The binder covered a patch of an SCP domain-containing protein from Mesocestoides where an exposed strand ran beside short helices, with loops and a neighbouring strand forming the rim. The structures and binding changes described here were all computed, and none was measured.

Target sequence: MQKLISLLSVLWLGSVQCLTTDERDAALQYLTQLRENVQPPASNMMLLNYSVELEQMAERYLSRCLGKYPDPSVDTEFNGTAMMIKTYSPHKPTVLQYLQDVQSNAYLCDSQHLQFAFCQSYRKMLWAQSTEVGCAIHFCGLSGQSNYLVGCLYKPGETVPPQKTYEVGESCRQCPHGYTCYRKQCKQAPTSKESTST

Starting binder: SLDDLPEELVDALREYARHNFGDDVELEEIDDDEYDEDDDENVIYVGENDGEILLAISGDPALSQVLAGDKVTFIRAKKVSQ

The binder's first helix lay against target N105, Y107, L108, L114 and F118. Its third strand paired with the target backbone at Q115 and A117, and the following loop reached target K68, Y69 and I85.

The first mutant, S64Y, replaced a serine in the binder's second helix that grazed target K68. When it was applied, predicted binding fell sharply. No reliable complex emerged, perhaps because this rim lacked room for a ring.

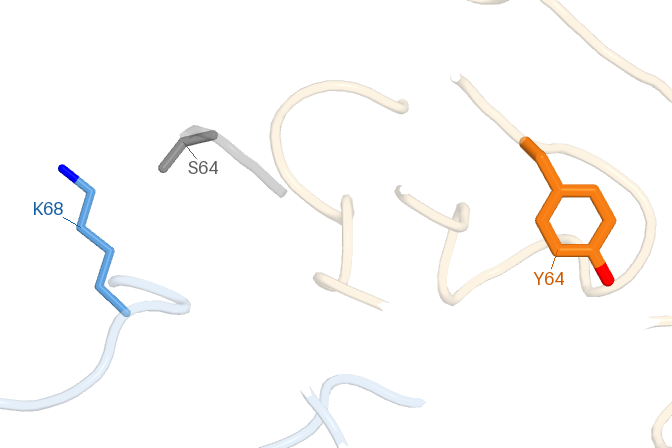
S64Y overlaid on the earlier pose near target K68, with the old side chain gray, the new one orange and target residues blue. These views use one predicted model apiece and draw its polar contacts as dashes; a bond that most other predictions lack is treated as absent in the text.

E15W replaced a first-helix glutamate that rested on target Y107. My read was a probable gain in predicted affinity, and this became the running best. The tryptophan reached target N105 and L108 as well as Y107, and likely covered this largely nonpolar patch better than a carboxylate could.

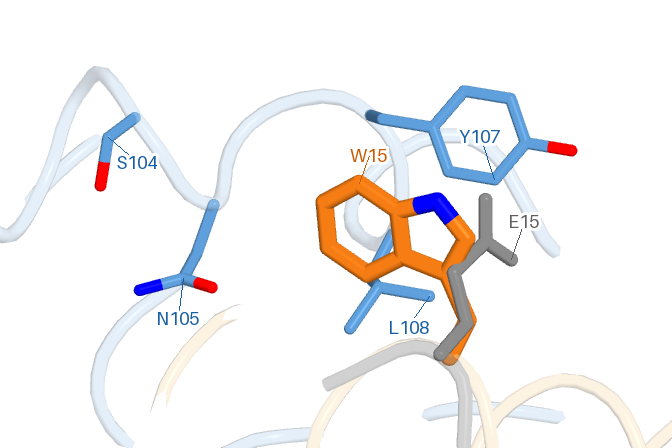
E15W beside target S104, N105, Y107 and L108.

A12M, I44T, I53V and I57L came together. Binder A12 had sat against target L114, while I44 brushed target F116, I53 target H113 and Q115, and I57 target K86. Introducing them brought a steep decline in predicted binding. The binder could not be placed reliably. Methionine may have crowded the helix contact, though no substitution was isolated.

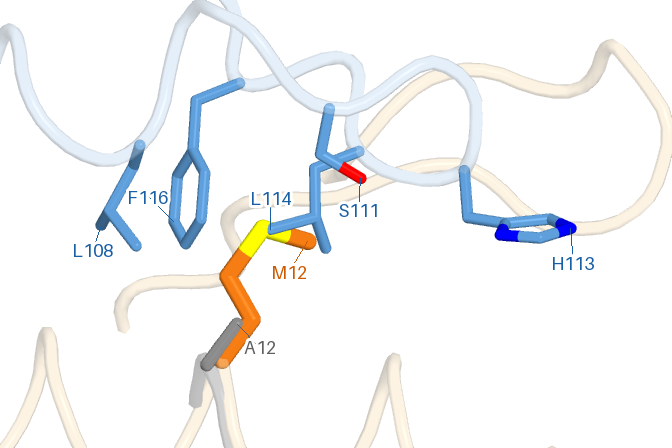
A12M overlaid on the earlier pose near target L108, L114 and F116.

D38Y altered a binder loop residue with no lasting hold on the target. With it applied, predicted binding went up, and it joined the running best. The tyrosine made no persistent contact either, and binder L9 lost target L114, so the contacts did not explain the gain.

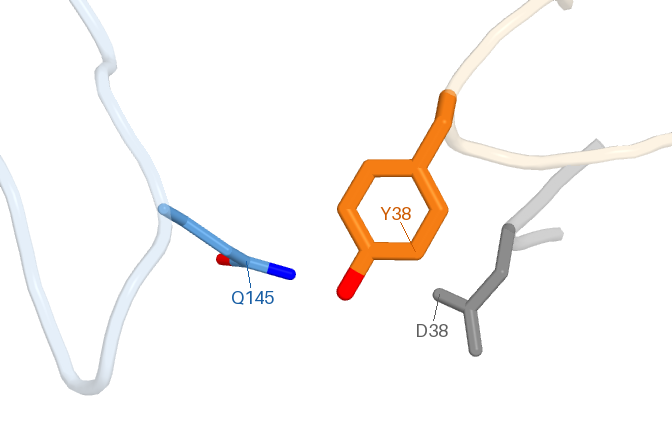
D38Y near target Q145, with the old binder overlaid on the new pose.

Next came W15R, I57V, S64D and T73Y. In the running best, W15 lay on target Y107 and L108 and I57 on target F118, while S64 and T73 had no regular partner. I read the prediction as a gain in affinity, and all four were carried forward. Binder R15 kept the tryptophan's partners and added a hydrogen bond involving the backbone with target Y107. Binder D64 formed a salt bridge with target K68, V57 only skimmed target K86, and Y73 stayed free. Elsewhere, binder E8 hydrogen-bonded to target S111 and H113 and met L114. The new polar pairings plausibly helped, but the credit could not be divided.

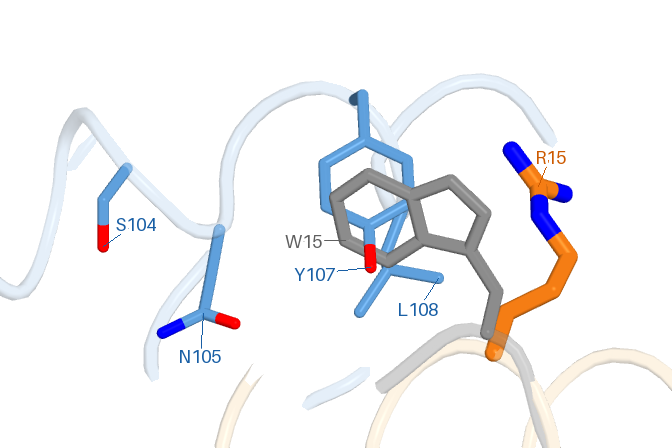
W15R beside target S104, N105, Y107 and L108.

D60W removed a binder loop aspartate that formed a salt bridge with target K86 and touched A117. Introducing it gave a large decline in predicted binding. The tryptophan contacted target K86, Y98, V102 and F118, but its salt bridge was gone, as was the one between binder D64 and target K68. Added nonpolar contact apparently could not replace those charge pairs.

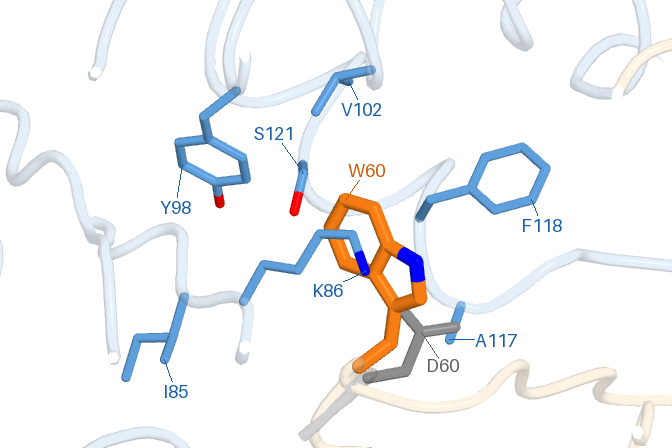
D60W among target K86, Y98, V102, A117 and F118.

L54D changed a third-strand leucine that only skirted target Q115, F116 and A117. When it was applied, predicted binding stayed flat, and the running best stood. The aspartate just brushed target Q115, and binder A12 and E52 lost target L114 and H113, respectively. So different a replacement suggested that the leucine contributed little.

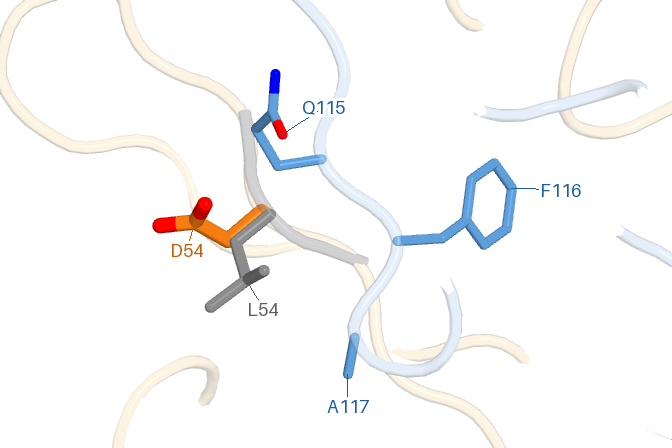
L54D beside target Q115, F116 and A117.

N20L, Y38Q, I53N and A62V followed. Binder N20 had hydrogen-bonded to target N105, and I53 had paired with the backbone of target H113 and Q115 while touching L114. Binder Y38 and A62 had grazed target Q145 and A117, respectively. My read was a probable heavy loss in predicted affinity. Binder N53 kept the isoleucine's contacts and V62 met target Y69 and A117, but L20 and Q38 held nothing. Losing the N20 hydrogen bond, or putting a polar group against target L114, could have contributed.

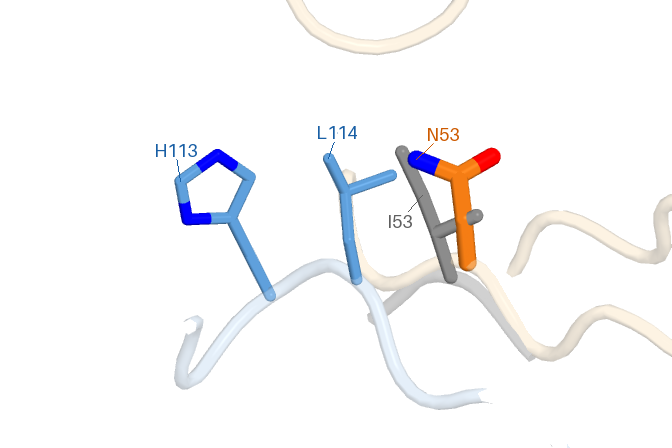
I53N beside target H113 and L114.

E8H, L9F, R15F and Y16H all lay in the first helix. Binder E8 had hydrogen-bonded to target S111 and H113 and, like L9, touched target L114. Binder R15 had engaged target Y107 and L108, and Y16 target N105, L108, F116 and F118. Introducing the set produced a severe decline in predicted binding. No dependable complex was found, probably because so much of the contact face changed at once.

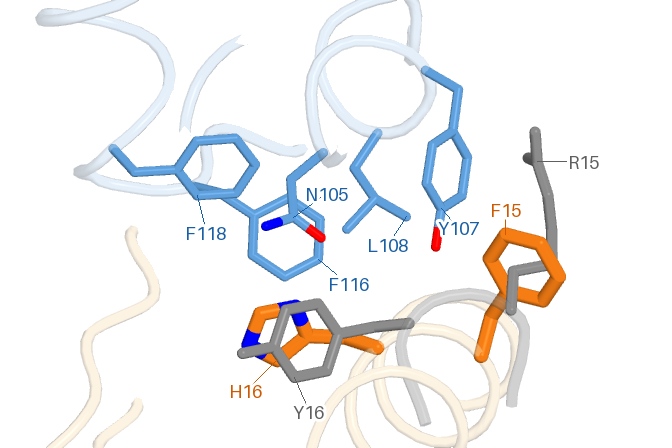
Y16H and R15F near target N105, Y107, L108, F116 and F118.

Y16F was combined with L54D, L55V and P61D. Binder Y16 had sat among target N105, L108, F116 and F118, and L54 at the margin. Binder L55 had covered target L114 and F116 while pairing with the strand, and P61 had met target K68, Y69 and I85. With these applied, predicted binding went down. Binder F16 lost target N105, V55 kept the pairing but lost target L114, and E8 let go entirely. Binder D61 kept the proline's partners and added a hydrogen bond to the backbone of target I85. Since L54D alone had been neutral, I suspected the trimmed side chains at 16 and 55, though P61D could not be cleared.

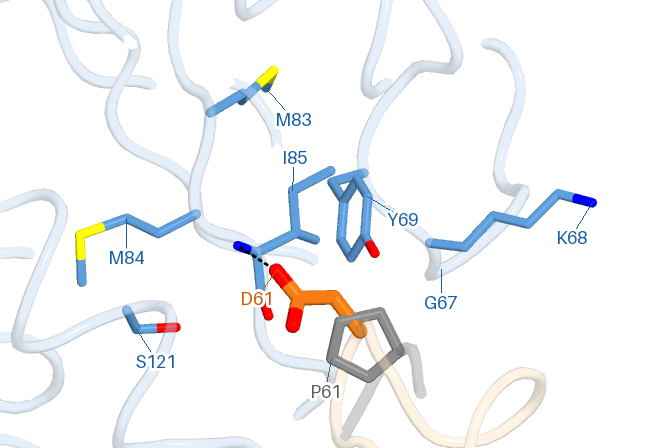
P61D among target G67, K68, Y69 and I85.

E8R, L9N, G51A and E52N clustered at one end of the site. Binder E8 had bonded to target S111 and H113 and shared target L114 with L9, while E52 and, faintly, G51 touched target H113. I read the prediction as a major loss in affinity. The model gave no trustworthy placement. Reversing the charge at 8 and making 9 polar may both have suited this corner poorly.

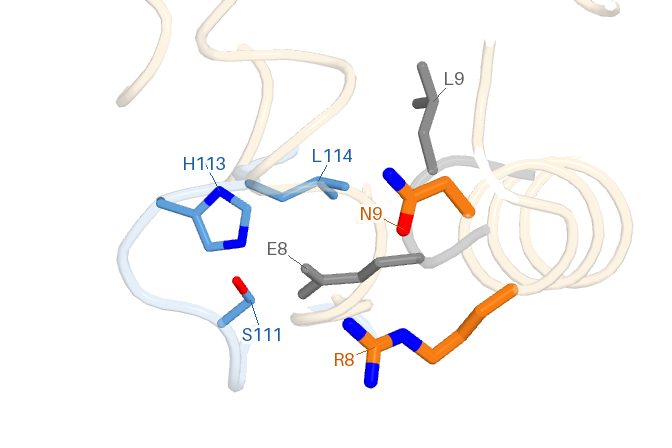
E8R and L9N overlaid on the earlier pose near target S111, H113 and L114.

Y16H returned with I44E, I53M and D64E. Binder Y16 had occupied its patch around target L108, F116 and F118, I44 had grazed target F116, I53 had paired with the target strand, and D64 had bridged to target K68. Introducing them led to a sharp decline in predicted binding. The binder's position was left uncertain. The smaller, more polar histidine was a recurring suspect, although a charge at 44 might also have disturbed the fold.

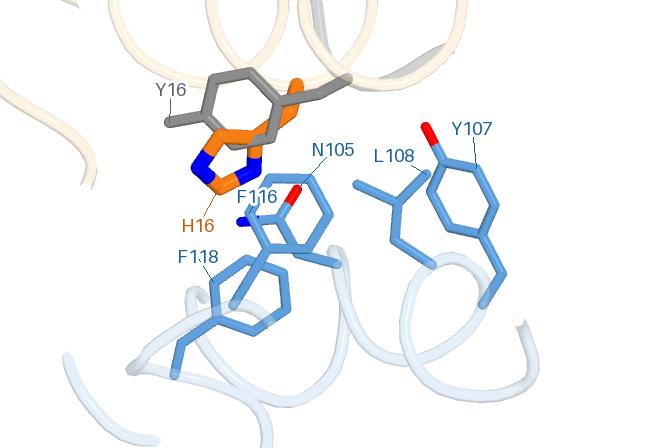
Y16H near target N105, Y107, L108, F116 and F118.

A12F, Y16L, H19E and I53R came next. Binder A12 and I53 had both touched target L114, and Y16 the adjoining nonpolar patch. Binder H19 had rested on target S104 and Y107, hydrogen-bonding to the S104 backbone. When these were applied, predicted binding dropped steeply. No credible complex resulted. Bulk at 12 and the missing ring at 16 were possible causes, neither tested alone.

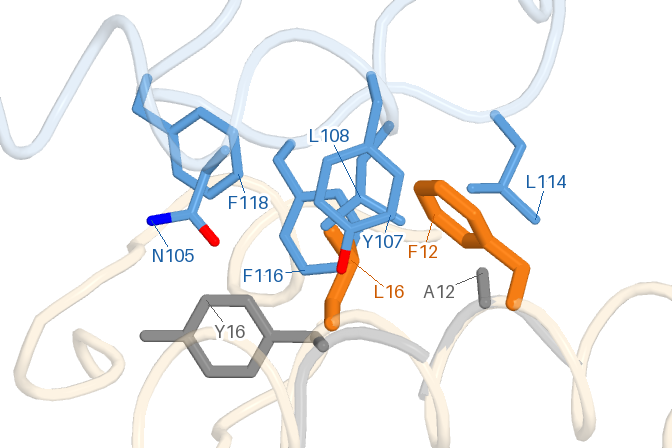
A12F and Y16L overlaid on the earlier pose near target L108, L114, F116 and F118.

E8K, L9K, L54M and L55M changed helix and strand together. Binder E8, L9 and L55 had converged on target L114, with E8 also bonded to target S111 and H113, while L54 was peripheral. My read was a probable large loss in predicted affinity. Binder M55 preserved the leucine's contacts, M54 met target A117 and K9 lay on target H113 and L114. Binder K8, however, found no partner, and A12 and R15 lost contacts, suggesting a loosened helix.

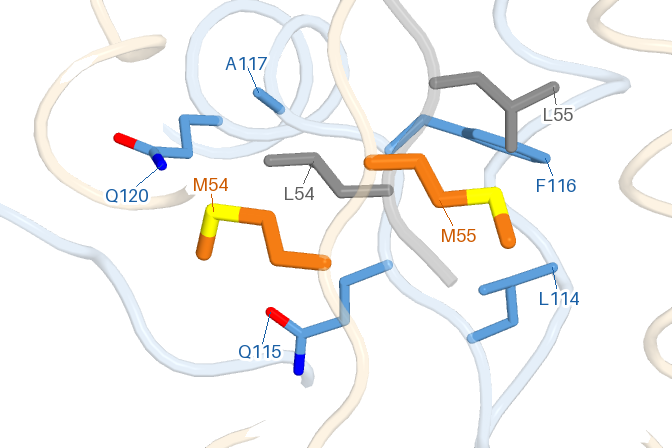
L55M and L54M beside target L114, Q115, F116 and A117.

G51A, L54F, L55F and V57I lay in and around the third strand. Binder L55 had covered target L114 and F116, whereas G51, L54 and V57 only brushed the target. Introducing them caused a large decline in predicted binding. Binder F55 kept the pairing and both side-chain partners, and F54 met target Q115, but E8, A12 and R15 each lost a contact. The larger strand residues may have displaced the helix.

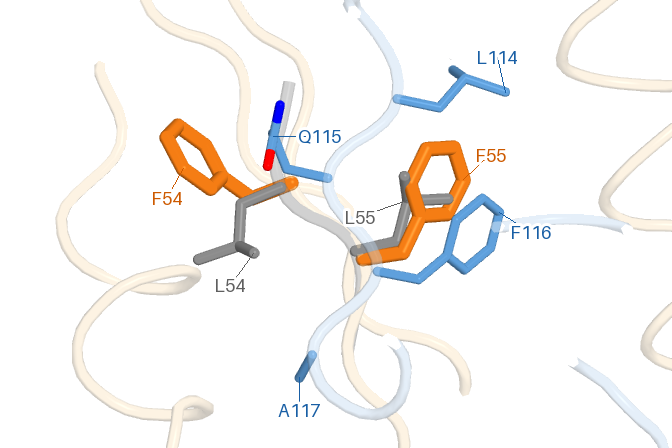
L55F and L54F beside target L114, Q115, F116 and A117.

N20Q, L54I, G59S and D64P followed. Binder N20 had hydrogen-bonded to target N105, G59 had paired with the backbone of target T87, D64 had bridged to target K68, and L54 was marginal. With these applied, predicted binding went far down. Binder Q20 and S59 made no lasting contact, P64 merely leaned on target K68, and I54 met target A117. The lost polar links were the likeliest explanation.

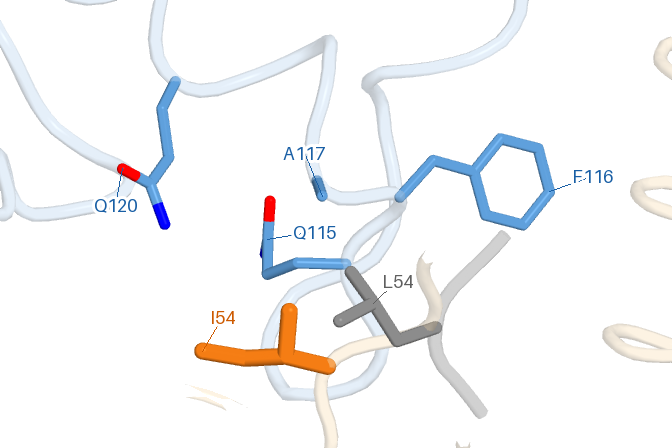
L54I beside target Q115, F116, A117 and Q120.

L63V shortened a second-helix residue that stood clear of the target. I read the prediction as no real difference in affinity, and the running best was retained. The valine stayed clear too, which probably explained the tolerance, although some contacts shifted elsewhere.

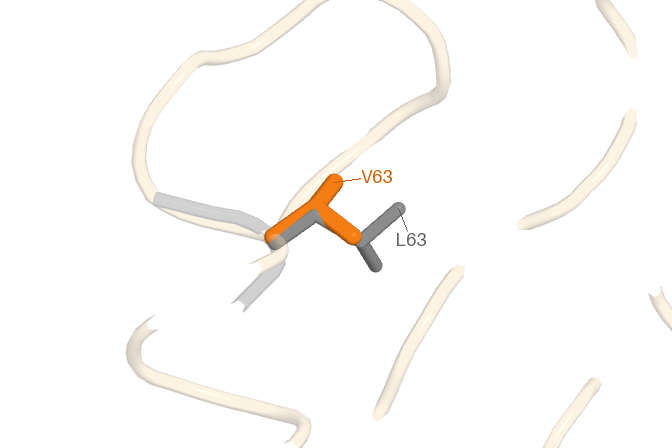
L63V, with no target residue close enough to be drawn.

D64Y replaced the binder aspartate paired with target K68. Introducing it gave a steep decline in predicted binding. No reliable complex emerged. Because tyrosine had also fared badly in place of serine, its bulk probably mattered beyond the lost salt bridge.

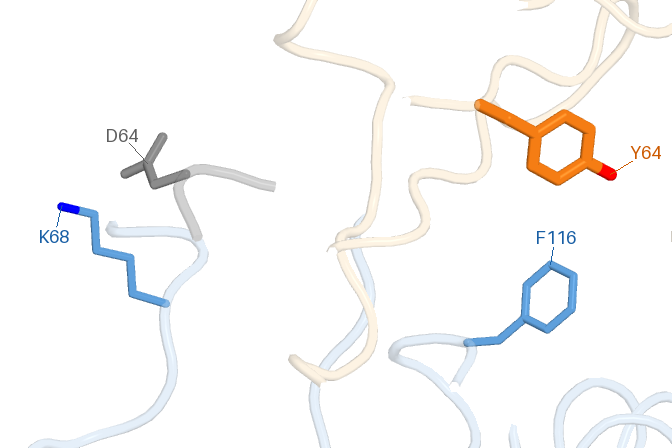
D64Y overlaid on the earlier pose near target K68 and F116.

The best design overall was the fifth mutant, carrying E15R, D38Y, I57V, S64D and T73Y. It was predicted to bind far better than the start, with a confidently modelled interface.

Final binder: SLDDLPEELVDALRRYARHNFGDDVELEEIDDDEYDEYDDENVIYVGENDGEILLAVSGDPALDQVLAGDKVYFIRAKKVSQ

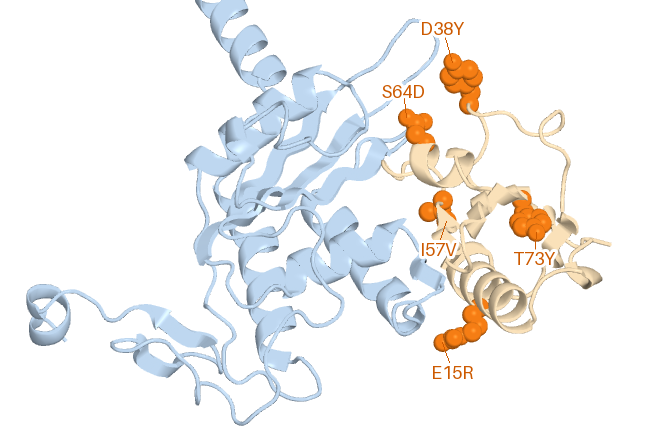
The final complex, with the target pale blue, the binder pale orange and side chains that differ from the start as orange spheres.

The predictions favored a binder that paired its backbone with target H113, Q115 and A117 through positions 53 and 55, and with target T87 through G59. Around target L108, L114, F116 and F118, the preferred binder had leucine at 9 and 55, a small A12, isoleucine at 53 and tyrosine at 16. At 15, a large side chain covering target Y107 and L108 was favored, with tryptophan or arginine serving. Polar binder residues held the edges: E8 with target S111 and H113, H19 with target S104, N20 with target N105, and aspartates at 60 and 64 with target K86 and K68.

Binder positions 54 and 63 each tolerated a substitution, and Y38 helped for no evident reason. The clearest things to avoid were the bulky aromatics tried at 60 and 64. Positive charge at 8, polar residues at 9, bulk at 12 and replacements for Y16 or L55 were also disfavored in the predictions, though only ever in combination with other substitutions.